Interface edits in a nanobody designed against ribosomal protein uS17

The target is small ribosomal subunit protein uS17.

Target sequence: MSEKDENVTETASATATAAERGYRKTRRGYVVSDKMEKTIVVQVEDRVKHALYGKVIRRTSKVKAHDEENSAGIGDLVVIAETRPLSATKNWRLVEILEKAK

Starting nanobody, numbered sequentially along the chain: QVQLVESGGGLVQPGGSLRLSCAASGSSSKYRLRGWYRQAPGKQRELVAHIYSSGITDYADSVKGRFTISRDNAKNTVYLQMNSLKPEDTAVYYCNEVDLYLFFDEDADEDEVISWGQGTQVTVSS

A model of the two together, with the target as the first chain:
Amino acid sequence: MSEKDENVTETASATATAAERGYRKTRRGYVVSDKMEKTIVVQVEDRVKHALYGKVIRRTSKVKAHDEENSAGIGDLVVIAETRPLSATKNWRLVEILEKAK
Amino acid sequence: QVQLVESGGGLVQPGGSLRLSCAASGSSSKYRLRGWYRQAPGKQRELVAHIYSSGITDYADSVKGRFTISRDNAKNTVYLQMNSLKPEDTAVYYCNEVDLYLFFDEDADEDEVISWGQGTQVTVSS
Repeated sequence: MSEKDENVTETASATATAAERGYRKTRRGYVVSDKMEKTIVVQVEDRVKHALYGKVIRRTSKVKAHDEENSAGIGDLVVIAETRPLSATKNWRLVEILEKAK
Repeated sequence: QVQLVESGGGLVQPGGSLRLSCAASGSSSKYRLRGWYRQAPGKQRELVAHIYSSGITDYADSVKGRFTISRDNAKNTVYLQMNSLKPEDTAVYYCNEVDLYLFFDEDADEDEVISWGQGTQVTVSS
């Protein structure tokens, strides 16, 4: 095992680790509330590997996202992107509706 | 498989303008995130701008107000208009495409999710 790249890597210009700024800013989820003007609540699912059991565990969380056009409704599958946070802490916005609820 | 071809790089004086193009061919995803990244010598690759299929855009703070990303769906091409260029904009510029359906797929291979062009050099020098 003669690799010294993992901890000092400015290695290949891969986007996964070194350019996390772009990817860290997006999440997918279902809209669970659209009652507030220009604001949706999106339920996102995260995967967490449990160290003891080795099984993937799914966790959900809810975040508020800005929906400028009020275009998303409850049940829609959406993509949200993190915006530059102000200290007011709503820092997500709707960027795509992948599937509309029917 | 998506293939991306960049063009439009070159040498330009400070204050000048360039327009980069990135044409895509091959299989097309409905919900694609297209973007421009750059890598200066000795630095990590960084986001410059990206554009969603919805038309929503995002820019790095360092280029906001000077660069404009746009797309032409008929030509399957994304553009980066770079105005008021500065020496610190000197870098190799890469376009990419992210398949947003696969991006969140827990089992998708990274090669299936993200496609990169080979890059085009932009040099801003007096």

All structures and binding effects are predictions from evaluating computer-generated interfaces, not measurements.

Variant 1. V98Y and F104D are made in CDR3 of the starting nanobody, which is the first template (the best design so far), and predicted affinity falls. In the template, V98 grazes target Y23, while F104 lies against target strand residues T26, R27, R28 and V79. The variant cannot be placed reliably on the target. Aspartate might seem suited to the nearby arginines, but it probably cannot replace the ring's broad nonpolar contact; the added bulk at position 98 may also contribute.

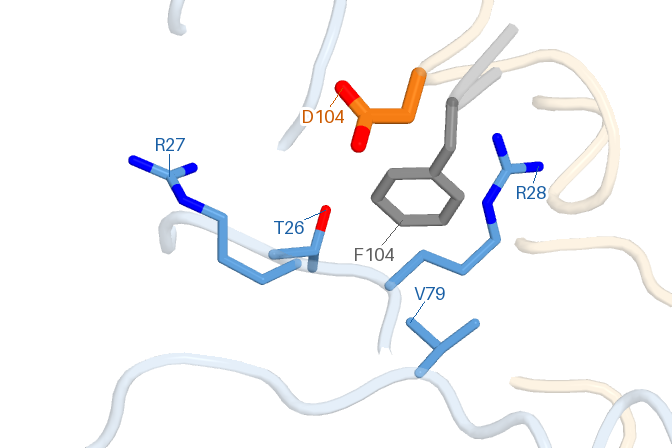
F104D beside target T26, R27, R28 and V79, with the old side chain in gray, the new one in orange and target residues in blue. Here and below, any dashes link polar atoms that lie close in one sampled model; only those that persist from model to model count as bonds in the text.

Variant 2. With S54A, I56L and F104Y, computed binding goes down. In CDR2 of the template, S54 hydrogen-bonds to the backbone of target V95 and, through its own backbone, to target E96, while I56 rests on V95. Alanine removes the serine hydroxyl, leucine shifts the branching at 56, and tyrosine adds a polar tip to the ring at 104. No dependable binding geometry emerges to show which change matters.

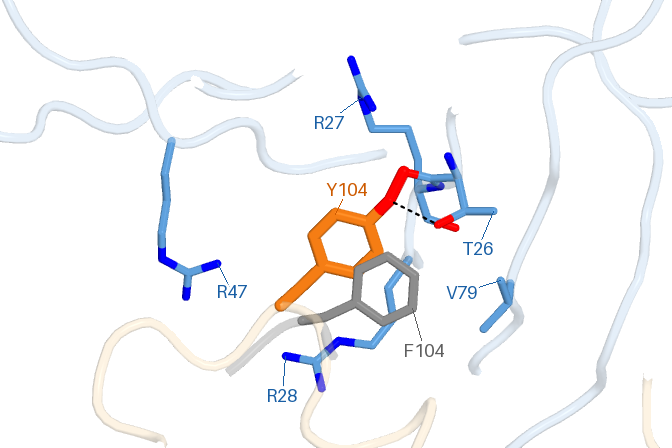
F104Y with target T26, R27, R28, R47 and V79.

Variant 3. The CDR2 pair S53Y and S54V gives a poorer predicted binder. Both serines form backbone hydrogen bonds to target E96 in the template, whereas the variant's contacts are uncertain. Larger side chains may fit this closely held turn less well, and valine has no hydroxyl to offer the backbone of target V95.

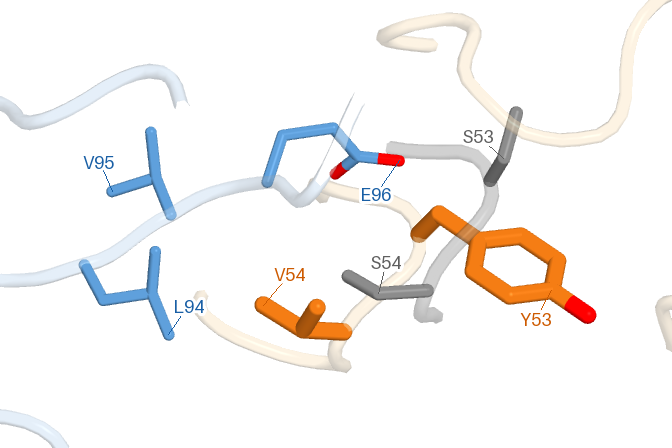
S53Y and S54V near target L94, V95 and E96.

Variant 4. I56V, E106P and V113I leave predicted binding essentially unchanged, and the template is kept. The shorter V56 still meets target V95, and position 113 makes no lasting target contact with either side chain. P106 gives up the glutamate's salt bridge to target R47 and only brushes that residue. The bridge therefore appears dispensable here, unless the other edits offset its loss.

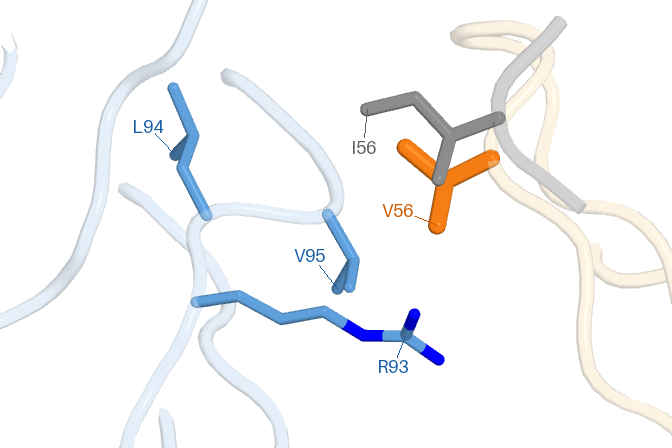
I56V alongside target R93, L94 and V95.

Variant 5. Y52H together with E106D is expected to hurt binding. Template Y52 covers target V95 and E96, and E106 pairs with target R47; the variant has no well-defined placement. Histidine offers a smaller, more polar ring, and aspartate keeps the charge with less reach. Since variant 4 tolerates losing the salt bridge, suspicion leans toward Y52H, although it is not tested alone.

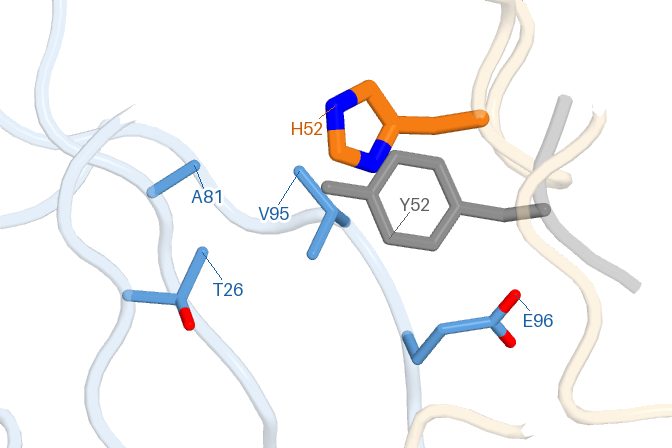
Y52H with target T26, A81, V95 and E96.

Variant 6. After Y31H, A108G and I114Y, computed binding stays about level, and the edits are not adopted. In CDR1, H31 preserves the tyrosine's packing and hydrogen bond with target L98 and adds a hydrogen bond to target E96. Position 108 has no stable target contact before or after, and position 114 trades a faint contact with target Y23 for one with E20. The extra hydrogen bond brings no net predicted gain in this combination.

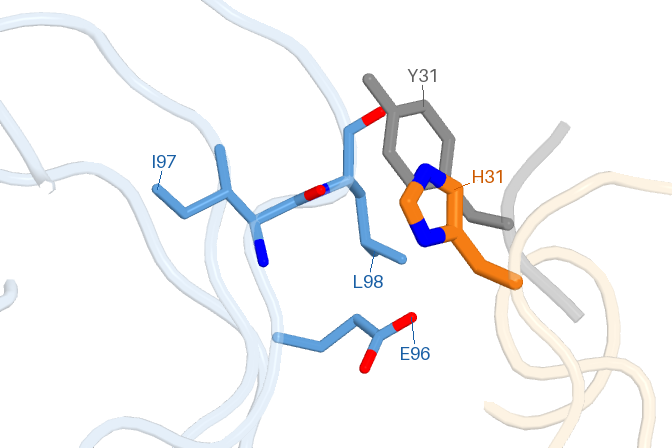
Y31H next to target E96, I97 and L98.

Variant 7. N96I and L100F, both in CDR3, reduce predicted binding. In the template, N96 only skims target Y23, as L100 does target E96. These marginal contacts do not explain the result, and the variant's position on the target is unresolved. A change in the shape of the loop is one possibility.

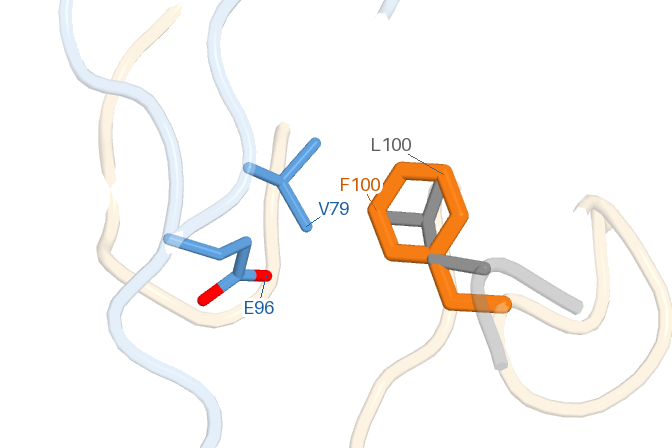
L100F with target V79 and E96.

Variant 8. Pairing Y31H with Y101I yields a better predicted binder, which becomes the template. H31 again hydrogen-bonds to target E96 and the backbone of L98, and it lies against both residues. I101 keeps the tyrosine's nonpolar contact with target L98 but loses its hydrogen bond, while binder L47 gains contact with target Y23. A polar ring for the glutamate and an aliphatic neighbour for the leucine plausibly suit this patch. Because Y31H also appears in the neutral variant 6, it cannot take the credit alone.

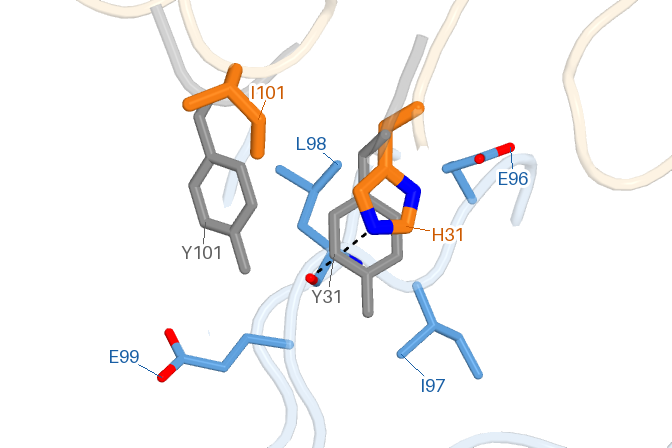
Y31H and Y101I beside target E96, I97, L98 and E99.

Variant 9. When I56V, F103L and V113I are added, predicted affinity rises, and all three are carried forward. The nanobody shifts on the target: L103 contacts target Y23 whereas F103 contacted E20, and binder V98 also settles against Y23. V56 retains its contact with target V95, and I113 has no persistent partner. Aliphatic side chains gathering around the tyrosine ring offer a reasonable explanation, though F103L is not isolated.

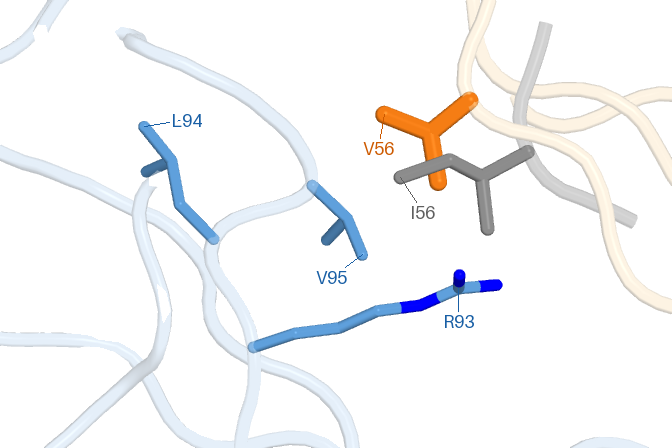
I56V and target residues R93, L94 and V95.

Variant 10. S54I, E106T and I113G send computed binding sharply down, leaving no trustworthy model of the complex. Isoleucine cannot reproduce the hydrogen bond from the S54 side chain to the target V95 backbone, and threonine cannot form the E106 salt bridge with target R47. I113 has no regular target contact, but glycine there could loosen CDR3. Alanine, valine and isoleucine at 54 all occur in poorer variants, which suggests that a small hydroxyl-bearing residue matters.

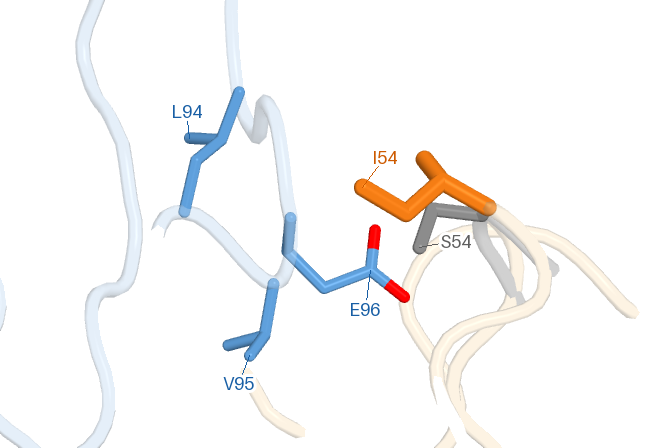
S54I near target L94, V95 and E96.

Variant 11. The combination of S53K, L100F and F104M is a much poorer predicted binder. In the template, S53 lightly touches target E96, L100 sits against it, and F104 spans target T26 to R28 and V79. The new contacts cannot be assigned. Any attraction between lysine and E96 appears insufficient; crowding near that glutamate, or exchanging a flat ring for flexible methionine, may be responsible.

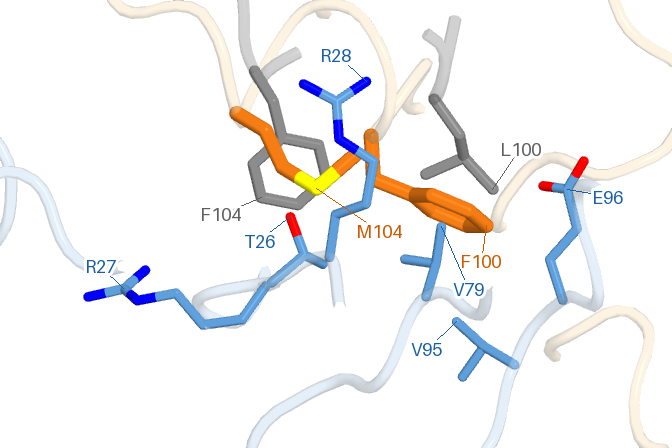
F104M and L100F with target T26, R27, R28, V79, V95 and E96.

Variant 12. With H31I and L103E, predicted affinity falls steeply, and the nanobody finds no convincing orientation. Isoleucine lacks the ring nitrogens that let H31 hydrogen-bond to target E96 and the L98 backbone. Glutamate introduces a charge where L103 makes nonpolar contact with target Y23. Either mismatch could account for the decline.

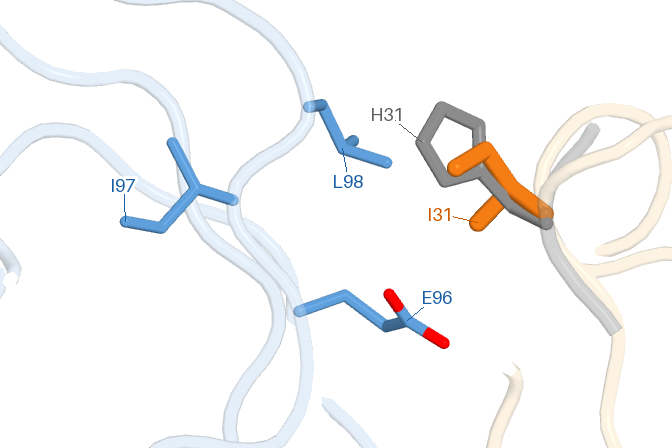
H31I beside target E96, I97 and L98.

Variant 13. R32N, D58Y and D107Y improve predicted binding, and this variant becomes the template. Y58 lies against target R24 in place of the aspartate's salt bridge, N32 gains a glancing contact with target E96, and position 107 still has no consistent partner. The nanobody shifts, so that framework R45 hydrogen-bonds to the target A19 backbone, while Y52 gains packing and S53 a hydrogen bond with target E96. In exchange, H31 loses its bond to the target L98 backbone and I101 no longer rests on L98. An aromatic ring can pair well with arginine, but the gain may belong to the rearrangement as a whole.

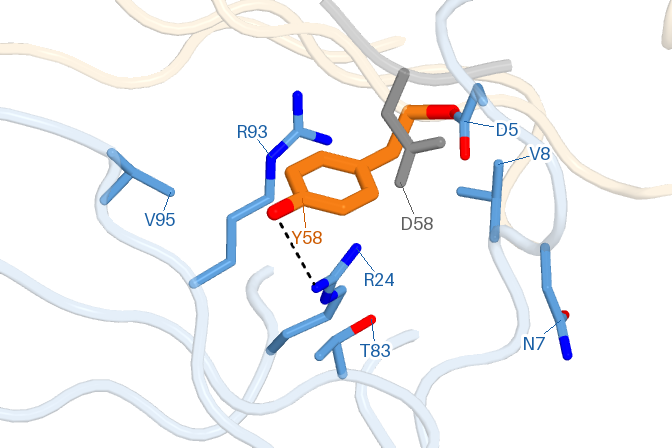
D58Y among target residues including R24, T83, R93 and V95.

Variant 14. Y52E and T57R in CDR2 are expected to hurt binding severely. Template Y52 lies over target V95 and E96, and T57 just reaches target R93. The variant's own geometry is unreliable, but each edit would put a charge near a like charge on the target. Repulsion, along with loss of the aromatic surface, is a likely cause.

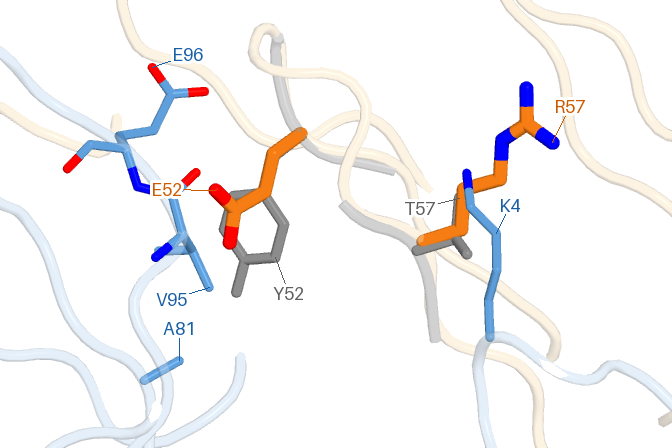
Y52E and T57R, laid onto the template's pose, with target K4, A81, V95 and E96.

Variant 15. On introducing V56S, N96D and L100F, computed binding goes down by a wide margin, with no clear bound arrangement. In the template, V56 contacts target R93 and V95, N96 hydrogen-bonds to the target G22 backbone, and L100 leans on target E96. Serine sacrifices nonpolar surface, and aspartate replaces an amide donor with a charge. L100F again accompanies a loss, though never as the sole edit.

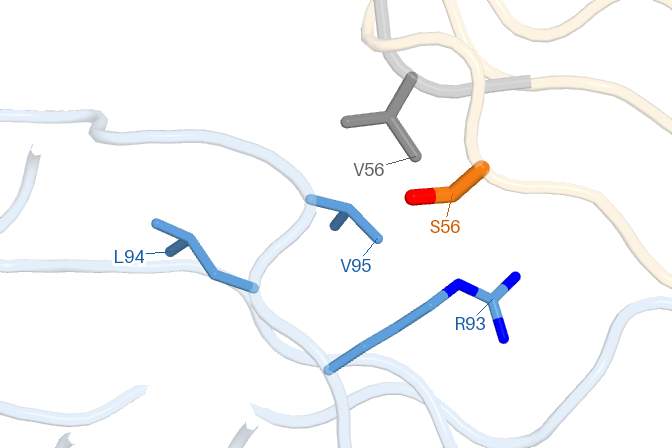
V56S with target R93, L94 and V95.

Variant 16. S53Y with N96H makes a poorer predicted binder. Y53 keeps the backbone hydrogen bond to target E96 but loses the one from the serine side chain. H96 maintains the bond to target G22 and adds packing there. Elsewhere, binder I101 regains target L98, while binder R45 loses its bond to target A19. The added packing apparently does not make up for the lost hydrogen bonds.

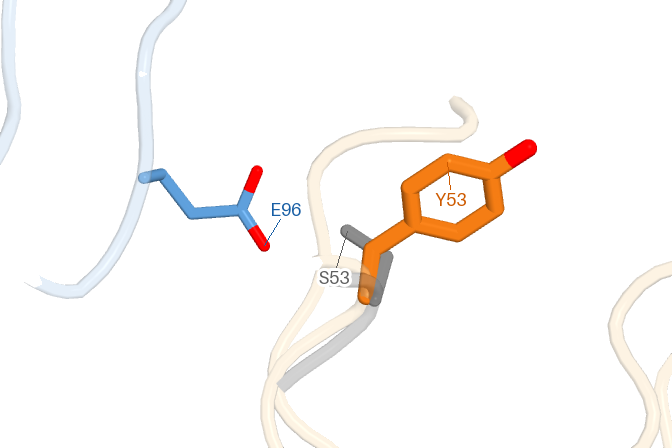
S53Y next to target E96.

Variant 17. With L33M and S53G, predicted binding is greatly reduced. M33 no longer holds the leucine's contact with target Y23, and G53 keeps only a slight touch on target E96 in place of the serine's hydrogen bonds. The nanobody moves, and H31 recovers its bond to the target L98 backbone, but binder R45, N96 and V98 lose their interactions with target A19, G22 and Y23, respectively. The two edits together seem to unseat much of the interface around that target loop.

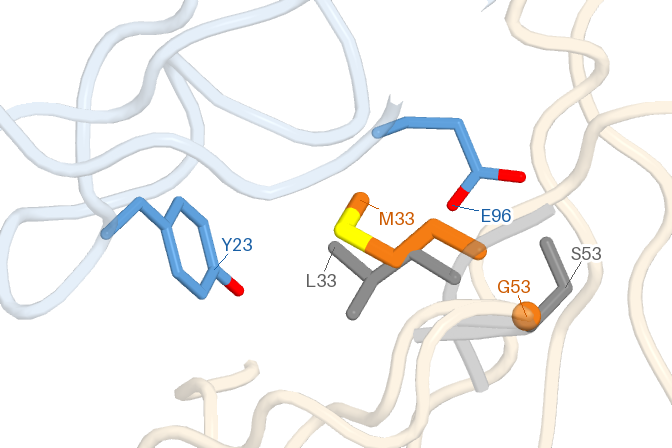
S53G and L33M with target Y23 and E96.

The best design overall is variant 13, which carries Y31H, R32N, I56V, D58Y, Y101I, F103L, D107Y and V113I. It is a far better predicted binder than the starting nanobody, and its interface is modelled with moderate confidence.

Final sequence: QVQLVESGGGLVQPGGSLRLSCAASGSSSKHNLRGWYRQAPGKQRELVAHIYSSGVTYYADSVKGRFTISRDNAKNTVYLQMNSLKPEDTAVYYCNEVDLILLFDEYADEDEIISWGQGTQVTVSS

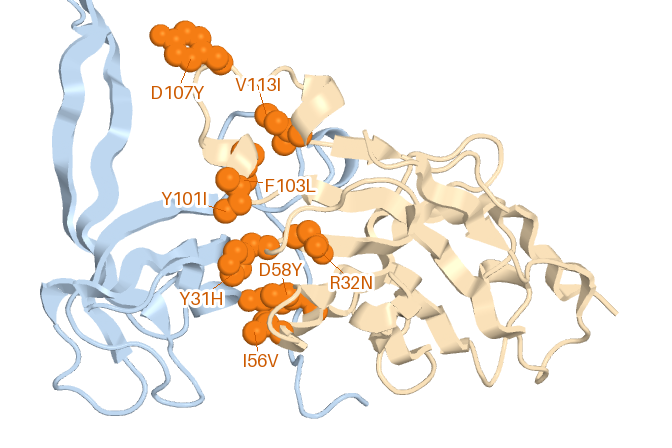
The whole final complex, with the target in pale blue, the binder in pale orange and side chains that differ from the start as orange spheres.

Against target V95, E96 and L98, the predictions favor a mix of hydrogen bonding and close packing: histidine at binder position 31, tyrosine at 52, serines at 53 and 54, a branched nonpolar residue such as valine at 56, and leucine at 100. Around target G22, Y23 and R24, they favor aliphatic side chains at 33, 98, 103 and 114, asparagine at 96 and tyrosine at 58, supported by framework Y37, R45 and W116. Phenylalanine is preferred at 104, over target T26 to R28 and V79. The salt bridges from binder positions 58 and 106 appear less important than this fit.

The predictions disfavor replacing either serine, enlarging position 100, giving up the phenyl ring at 104, or placing acidic residues at 52, 96 or 103. Because every variant combines edits, each of these preferences is an inference from groups of changes.